Q: What surface does this minibinder cover on its target, a DUF4032 domain-containing protein from Streptomyces?

The target sequence, which may be one domain of the protein, is MATQDDHAPGDRHGARTEVLAHRWVREIFRPTVRAARDHVPARMDAAELYHELLEHRWYLSERAQHDIGLDAAVEDYVRKTAAADDTCT

The starting binder, 67 residues long, is SSSPEEIEKALVEYAKEKGASEEEIEKIVKRFRKFVDKLSKGPEALKDSTQKSAEDFFFLYVALLNQ

Predicted starting complex, target first:
């Protein structure tokens, strides 16, 4: 009994999904937000910032007629935000 | 990779398992459908990106519901 019943495959959707989601947060979400964090108001929520970066990626990719990727979108977002700060008043 | 409909179903099932109210589930589904609808109107060249973005939305909410 103990040798086989405890061997149910780890294919529970909830548990596997949670592992994948937490890994995604550590490896994708947090680094992405961190790369742009210093270039937005401190009050902007991390989830809001991530969604803004995805929309920026969408905008750039539509103009380029191919997916430029999230890293390129973040880089472009940061450059454009820095350029806006550089505008003389 | 999963279709947006399969992702929505998985999100609803997960939210129920975590004890989210019907009201919370409705709000999550509404936001998800708006997001997917916006992406689906984009160029064909972004089809893969649209699917991946829907999966990321799912993971974001899984993380939020898990605290």

A: The modelled site is mostly helical, with loops at target Arg12 to Gly14 and Gln65 to Asp67. It mixes aromatic residues such as Trp24, Tyr50 and Trp58 with charged ones such as Glu18, Glu55 and Arg57. All structures here are computed, so every effect on binding is a prediction rather than a measurement.

Q: Each candidate is compared with the baseline, the best design so far. What does F59L do in the binder's third helix?

A: It ranks about the same and is not kept. Leucine preserves the hydrophobic character without the ring, but neither version has a reliable placement on the target, so there are no contacts to compare.

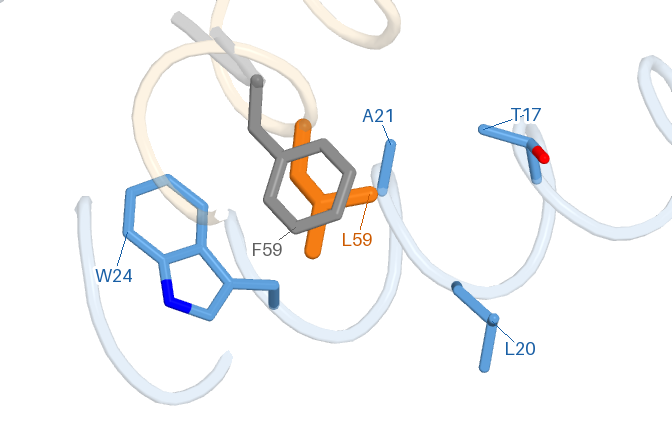
F59L is shown with the old side chain in gray, the new one in orange, and target Thr17, Leu20, Ala21 and Trp24 in blue. Here and below, any dashes link polar atoms that lie close in one sampled model; the text counts only contacts that most of the models share.

Q: What about G42S, in the loop between the binder's second and third helices?

A: Predicted affinity is essentially unchanged, and the baseline stays. Serine adds a small polar side chain and restricts the backbone, while the binder's position remains uncertain.

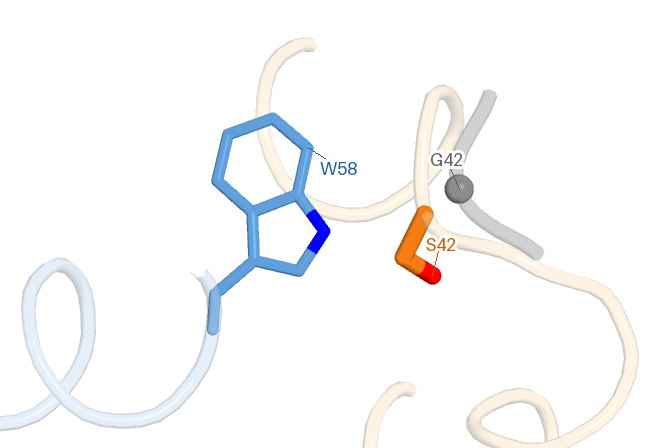
G42S is shown with target Trp58.

Q: How does V62Q fare in the third helix?

A: It ranks worse. A compact hydrophobic side chain becomes longer and polar, which might cost packing, though neither model is dependable enough to show that.

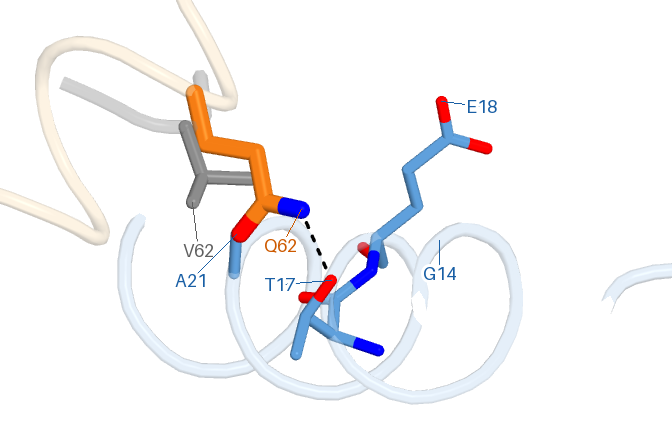
V62Q is shown with target Gly14, Thr17, Glu18 and Ala21.

Q: And Y14A, in the first helix?

A: This candidate is expected to be a weaker binder. Alanine gives up both an aromatic ring and a hydroxyl, but with the docking unresolved, the loss cannot be tied to a particular contact.

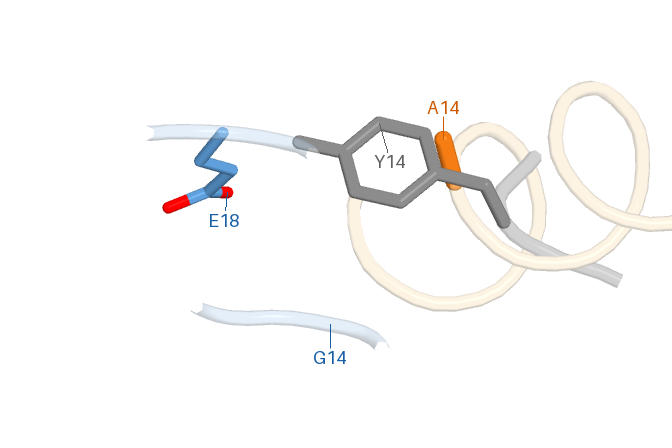
Y14A is shown with target Gly14 and Glu18.

Q: What happens with P43M in the loop?

A: It is expected to reduce affinity. Proline may help shape the loop in a way that flexible methionine cannot, although no trustworthy contacts support that inference.

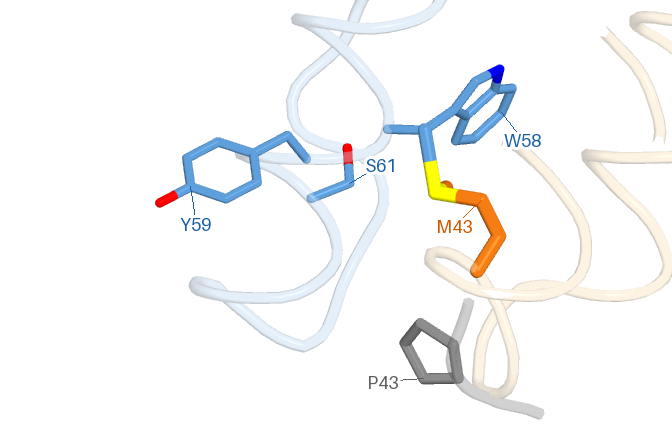
P43M is shown with target Trp58, Tyr59 and Ser61, with the old binder overlaid on the new pose.

Q: Does F57Y, in the third helix, make a difference?

A: It ranks roughly level with the baseline and is set aside. The ring gains a hydroxyl, and the binder still has no well-defined place on the target.

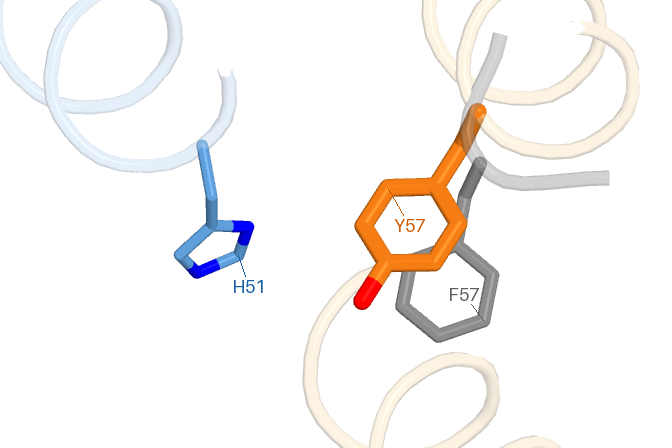
F57Y is shown with target His51.

Q: What about K38R, in the second helix?

A: Expected binding stays much the same, so lysine remains. Both side chains are long and positive, which may explain the indifference, but the binding arrangement is still unclear.

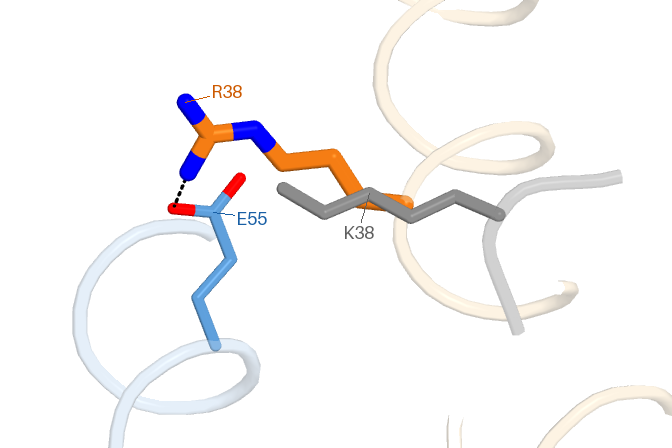
K38R is shown with target Glu55.

Q: How does D56I do in the third helix?

A: It ranks worse. Isoleucine replaces a carboxylate with a branched hydrocarbon that cannot form hydrogen bonds. A polar group may be useful here, but these models are too uncertain to identify a partner.

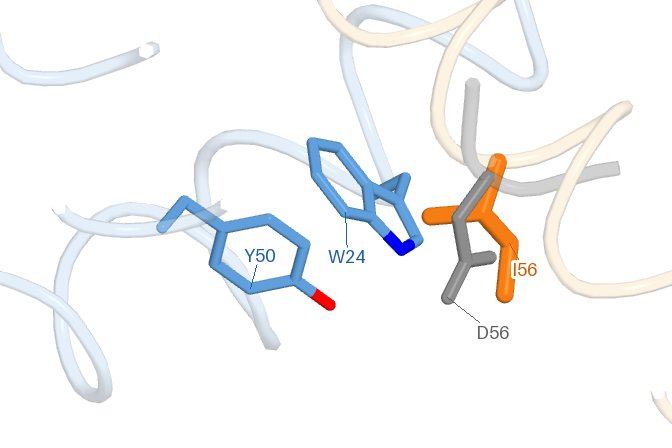
D56I is shown with target Trp24 and Tyr50.

Q: And L46E, back in the loop?

A: The result is expected to be a weaker binder. Trading leucine for a negative charge may remove a useful hydrophobic surface, though there are again no reliable contacts to consult. The starting design is still the baseline.

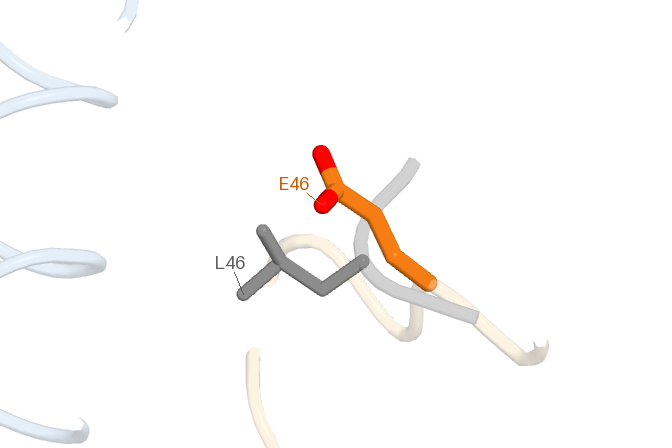
L46E is shown with the old binder overlaid on the new pose and no target residue close enough to draw.

Q: What does S49V do, early in the third helix?

A: It ranks far better and becomes the baseline. With serine the binder has no convincing placement, whereas now it takes a defined position, with binder Val49 resting against target Trp58 and Asp67. Replacing a small polar side chain with a branched hydrophobic one plausibly gives the broad tryptophan ring a better partner and helps anchor the binder.

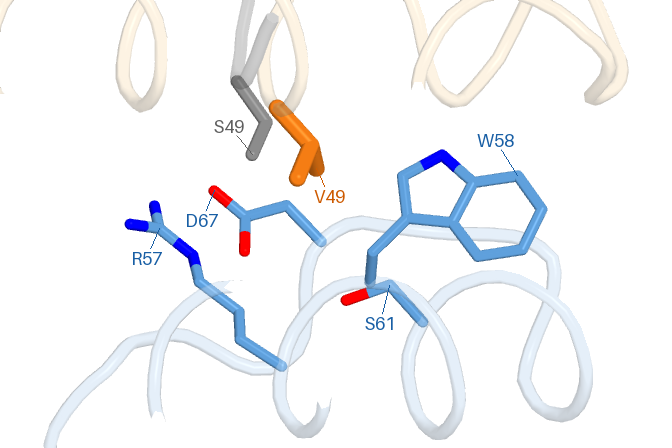
S49V is shown with target Arg57, Trp58, Ser61 and Asp67.

Q: With valine in place, what about its neighbor, D48N?

A: That ranks far worse and is dropped. Neither aspartate nor asparagine keeps a consistent contact with the target, so local contacts do not explain it. Elsewhere, binder Tyr14 loses its packing against target Thr17, binder Glu17 loses its hydrogen bond to the backbone of target Gly14, and binder Leu46 leaves target Trp58. Removing the charge may indirectly shift how the binder sits.

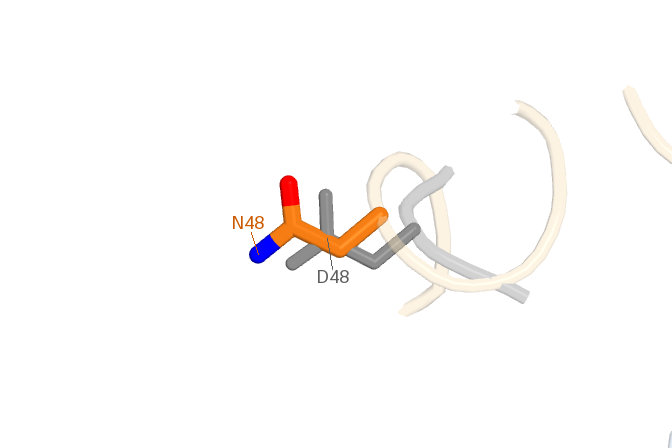
D48N is shown with no target residue near enough to draw.

Q: How does L39M fare in the second helix?

A: It ranks about even, leaving the baseline as it is. Binder Leu39 lies against target Trp58 and hydrogen bonds to it through the binder backbone, while methionine keeps only the packing.

Binder Arg31, Asp56 and Leu64 gain contacts with target His51, Leu54 and Ala47, respectively. However, the bond from binder Glu17 to target Gly14 disappears, as does the packing of binder Val62 against target Glu18. The gains and losses may cancel.

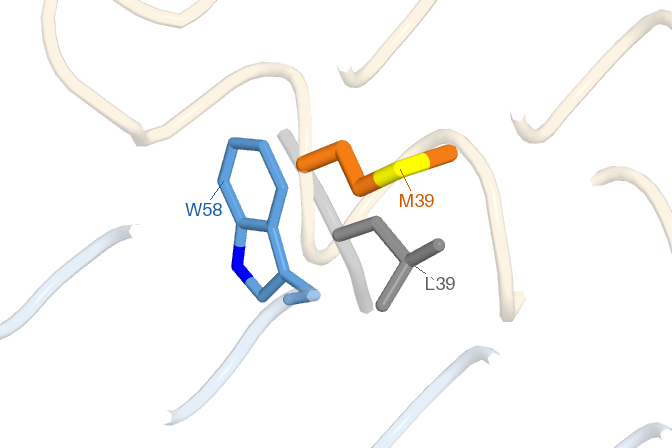
L39M is shown with target Trp58.

Q: What about S53A, in the third helix?

A: It is expected to reduce affinity. Serine and alanine both only graze target Leu54, so the more hydrophobic residue gains no evident packing. Binder Glu17 again loses its bond to target Gly14, and binder Val62 its contact with target Glu18, suggesting an indirect cost.

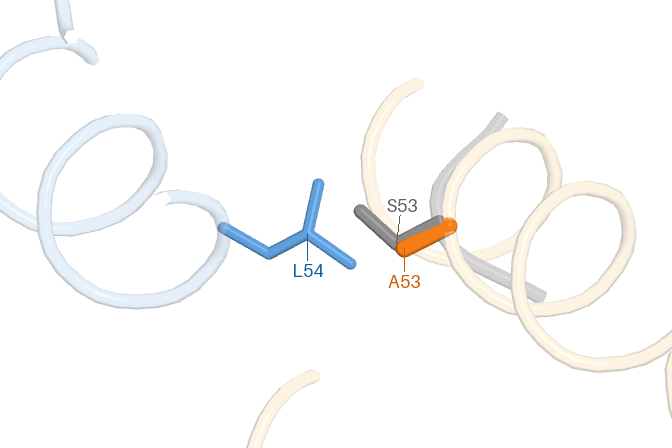
S53A is shown with target Leu54.

Q: What does G42S do now that the baseline carries Val49?

A: This time it ranks far worse. Binder Gly42 only brushes target Trp58, yet with serine the whole binder loses its reliable placement. The loop may need glycine's small size or backbone freedom to fit here. That would also fit the earlier neutral result, where there is no settled arrangement to disrupt.

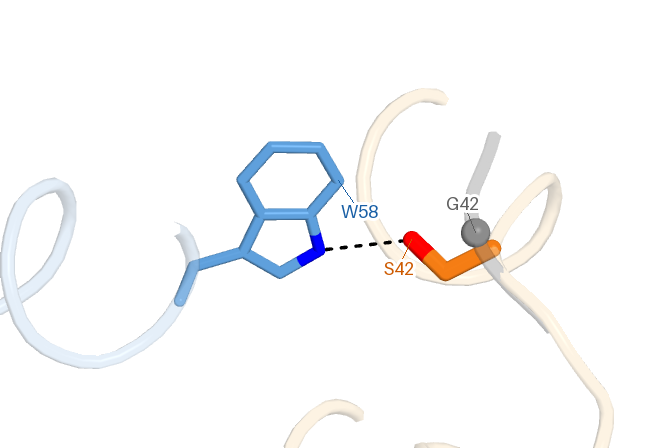
G42S is shown with target Trp58.

Q: What happens when E17Y, D48N and F59L come together?

A: The candidate ranks better, and all three edits join the baseline. In the binder's first helix, Tyr17 lies against target Gly14, replacing the glutamate's hydrogen bond to that backbone. Glycine leaves the backbone accessible, which can suit a flat ring. Binder Asn48 still has no lasting target contact. Binder Leu59 keeps the phenylalanine's contacts with target Ala21 and Trp24 but no longer reaches Leu20.

Binder Tyr14 also loses its packing against target Thr17, and binder Leu39 its backbone hydrogen bond to target Trp58. No single edit can take the credit. D48N alone is strongly unfavorable on the same baseline, so its effect may depend on its companions, or they may outweigh it.

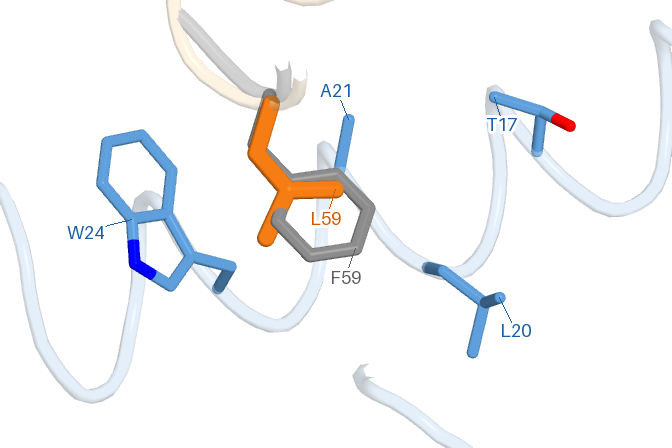
F59L is shown with target Thr17, Leu20, Ala21 and Trp24.

Q: And L39M on this baseline?

A: Here it is expected to enhance affinity, and it is kept. Leucine contacts target Trp58, while methionine reaches both Trp58 and Glu55. Binder Lys38 also gains packing against target Glu55. The longer, flexible methionine may cover this stretch of helix better. Since the backbone hydrogen bond to Trp58 is already absent, the edit no longer sacrifices it, which may explain why the outcome differs from before.

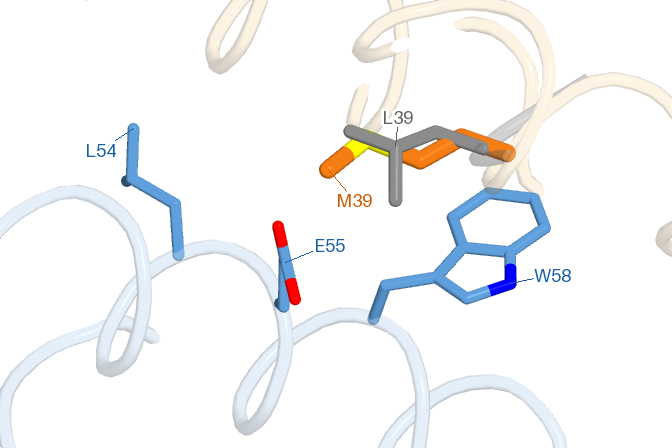
L39M is shown with target Leu54, Glu55 and Trp58.

Q: Which design comes out best overall?

A: The one carrying E17Y, L39M, D48N, S49V and F59L. It ranks far better than the start and has a confidently predicted interface.

Its sequence is SSSPEEIEKALVEYAKYKGASEEEIEKIVKRFRKFVDKMSKGPEALKNVTQKSAEDFFLLYVALLNQ

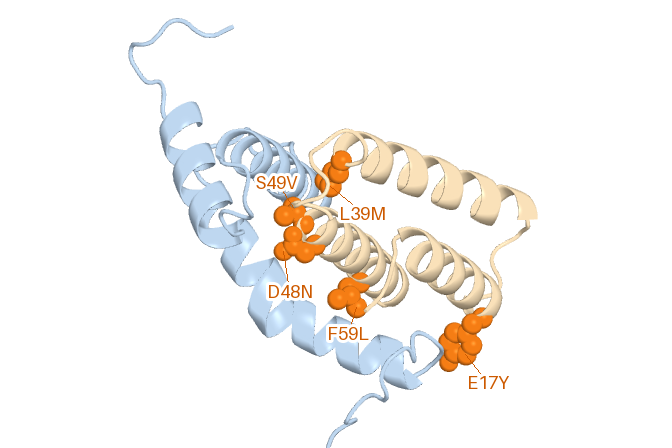
The final complex is shown with the target in pale blue, the binder in pale orange, and side chains that differ from the start as orange spheres.

Q: What does this target want from a binder?

A: The predictions favor hydrophobic side chains around target Trp58. The clearest case is a compact, branched valine at binder position 49, accompanied by Leu46 and, in the final context, Met39. Charged pairs flank this patch, with salt bridges from binder Lys38 to target Glu55 and from binder Lys52 to target Asp67, although Lys52 also sits near the positive target Arg57.

Further along, the models favor aliphatic packing, with binder Leu59 and Leu60 against target Trp24 and binder Val62 against target Ala21. The rings of binder Phe35 and Phe57 meet target His51, and binder Tyr17 covers target Gly14. Polar groups complete the surface: binder Asp56 hydrogen bonds to target Trp24 and Tyr50, while binder Tyr14, Lys18 and Asn66 engage target Glu18. Many of these roles are inferred from the final model alone.

The predictions disfavor glutamate at binder position 46, glutamine at 62, isoleucine at 56, methionine at 43, and alanine at 14 or 53. Once the binder has a defined placement, they strongly favor glycine over serine at 42. Edits at 39 and 48 are best judged together with the rest of the sequence, since the same edit can appear in candidates that rank quite differently.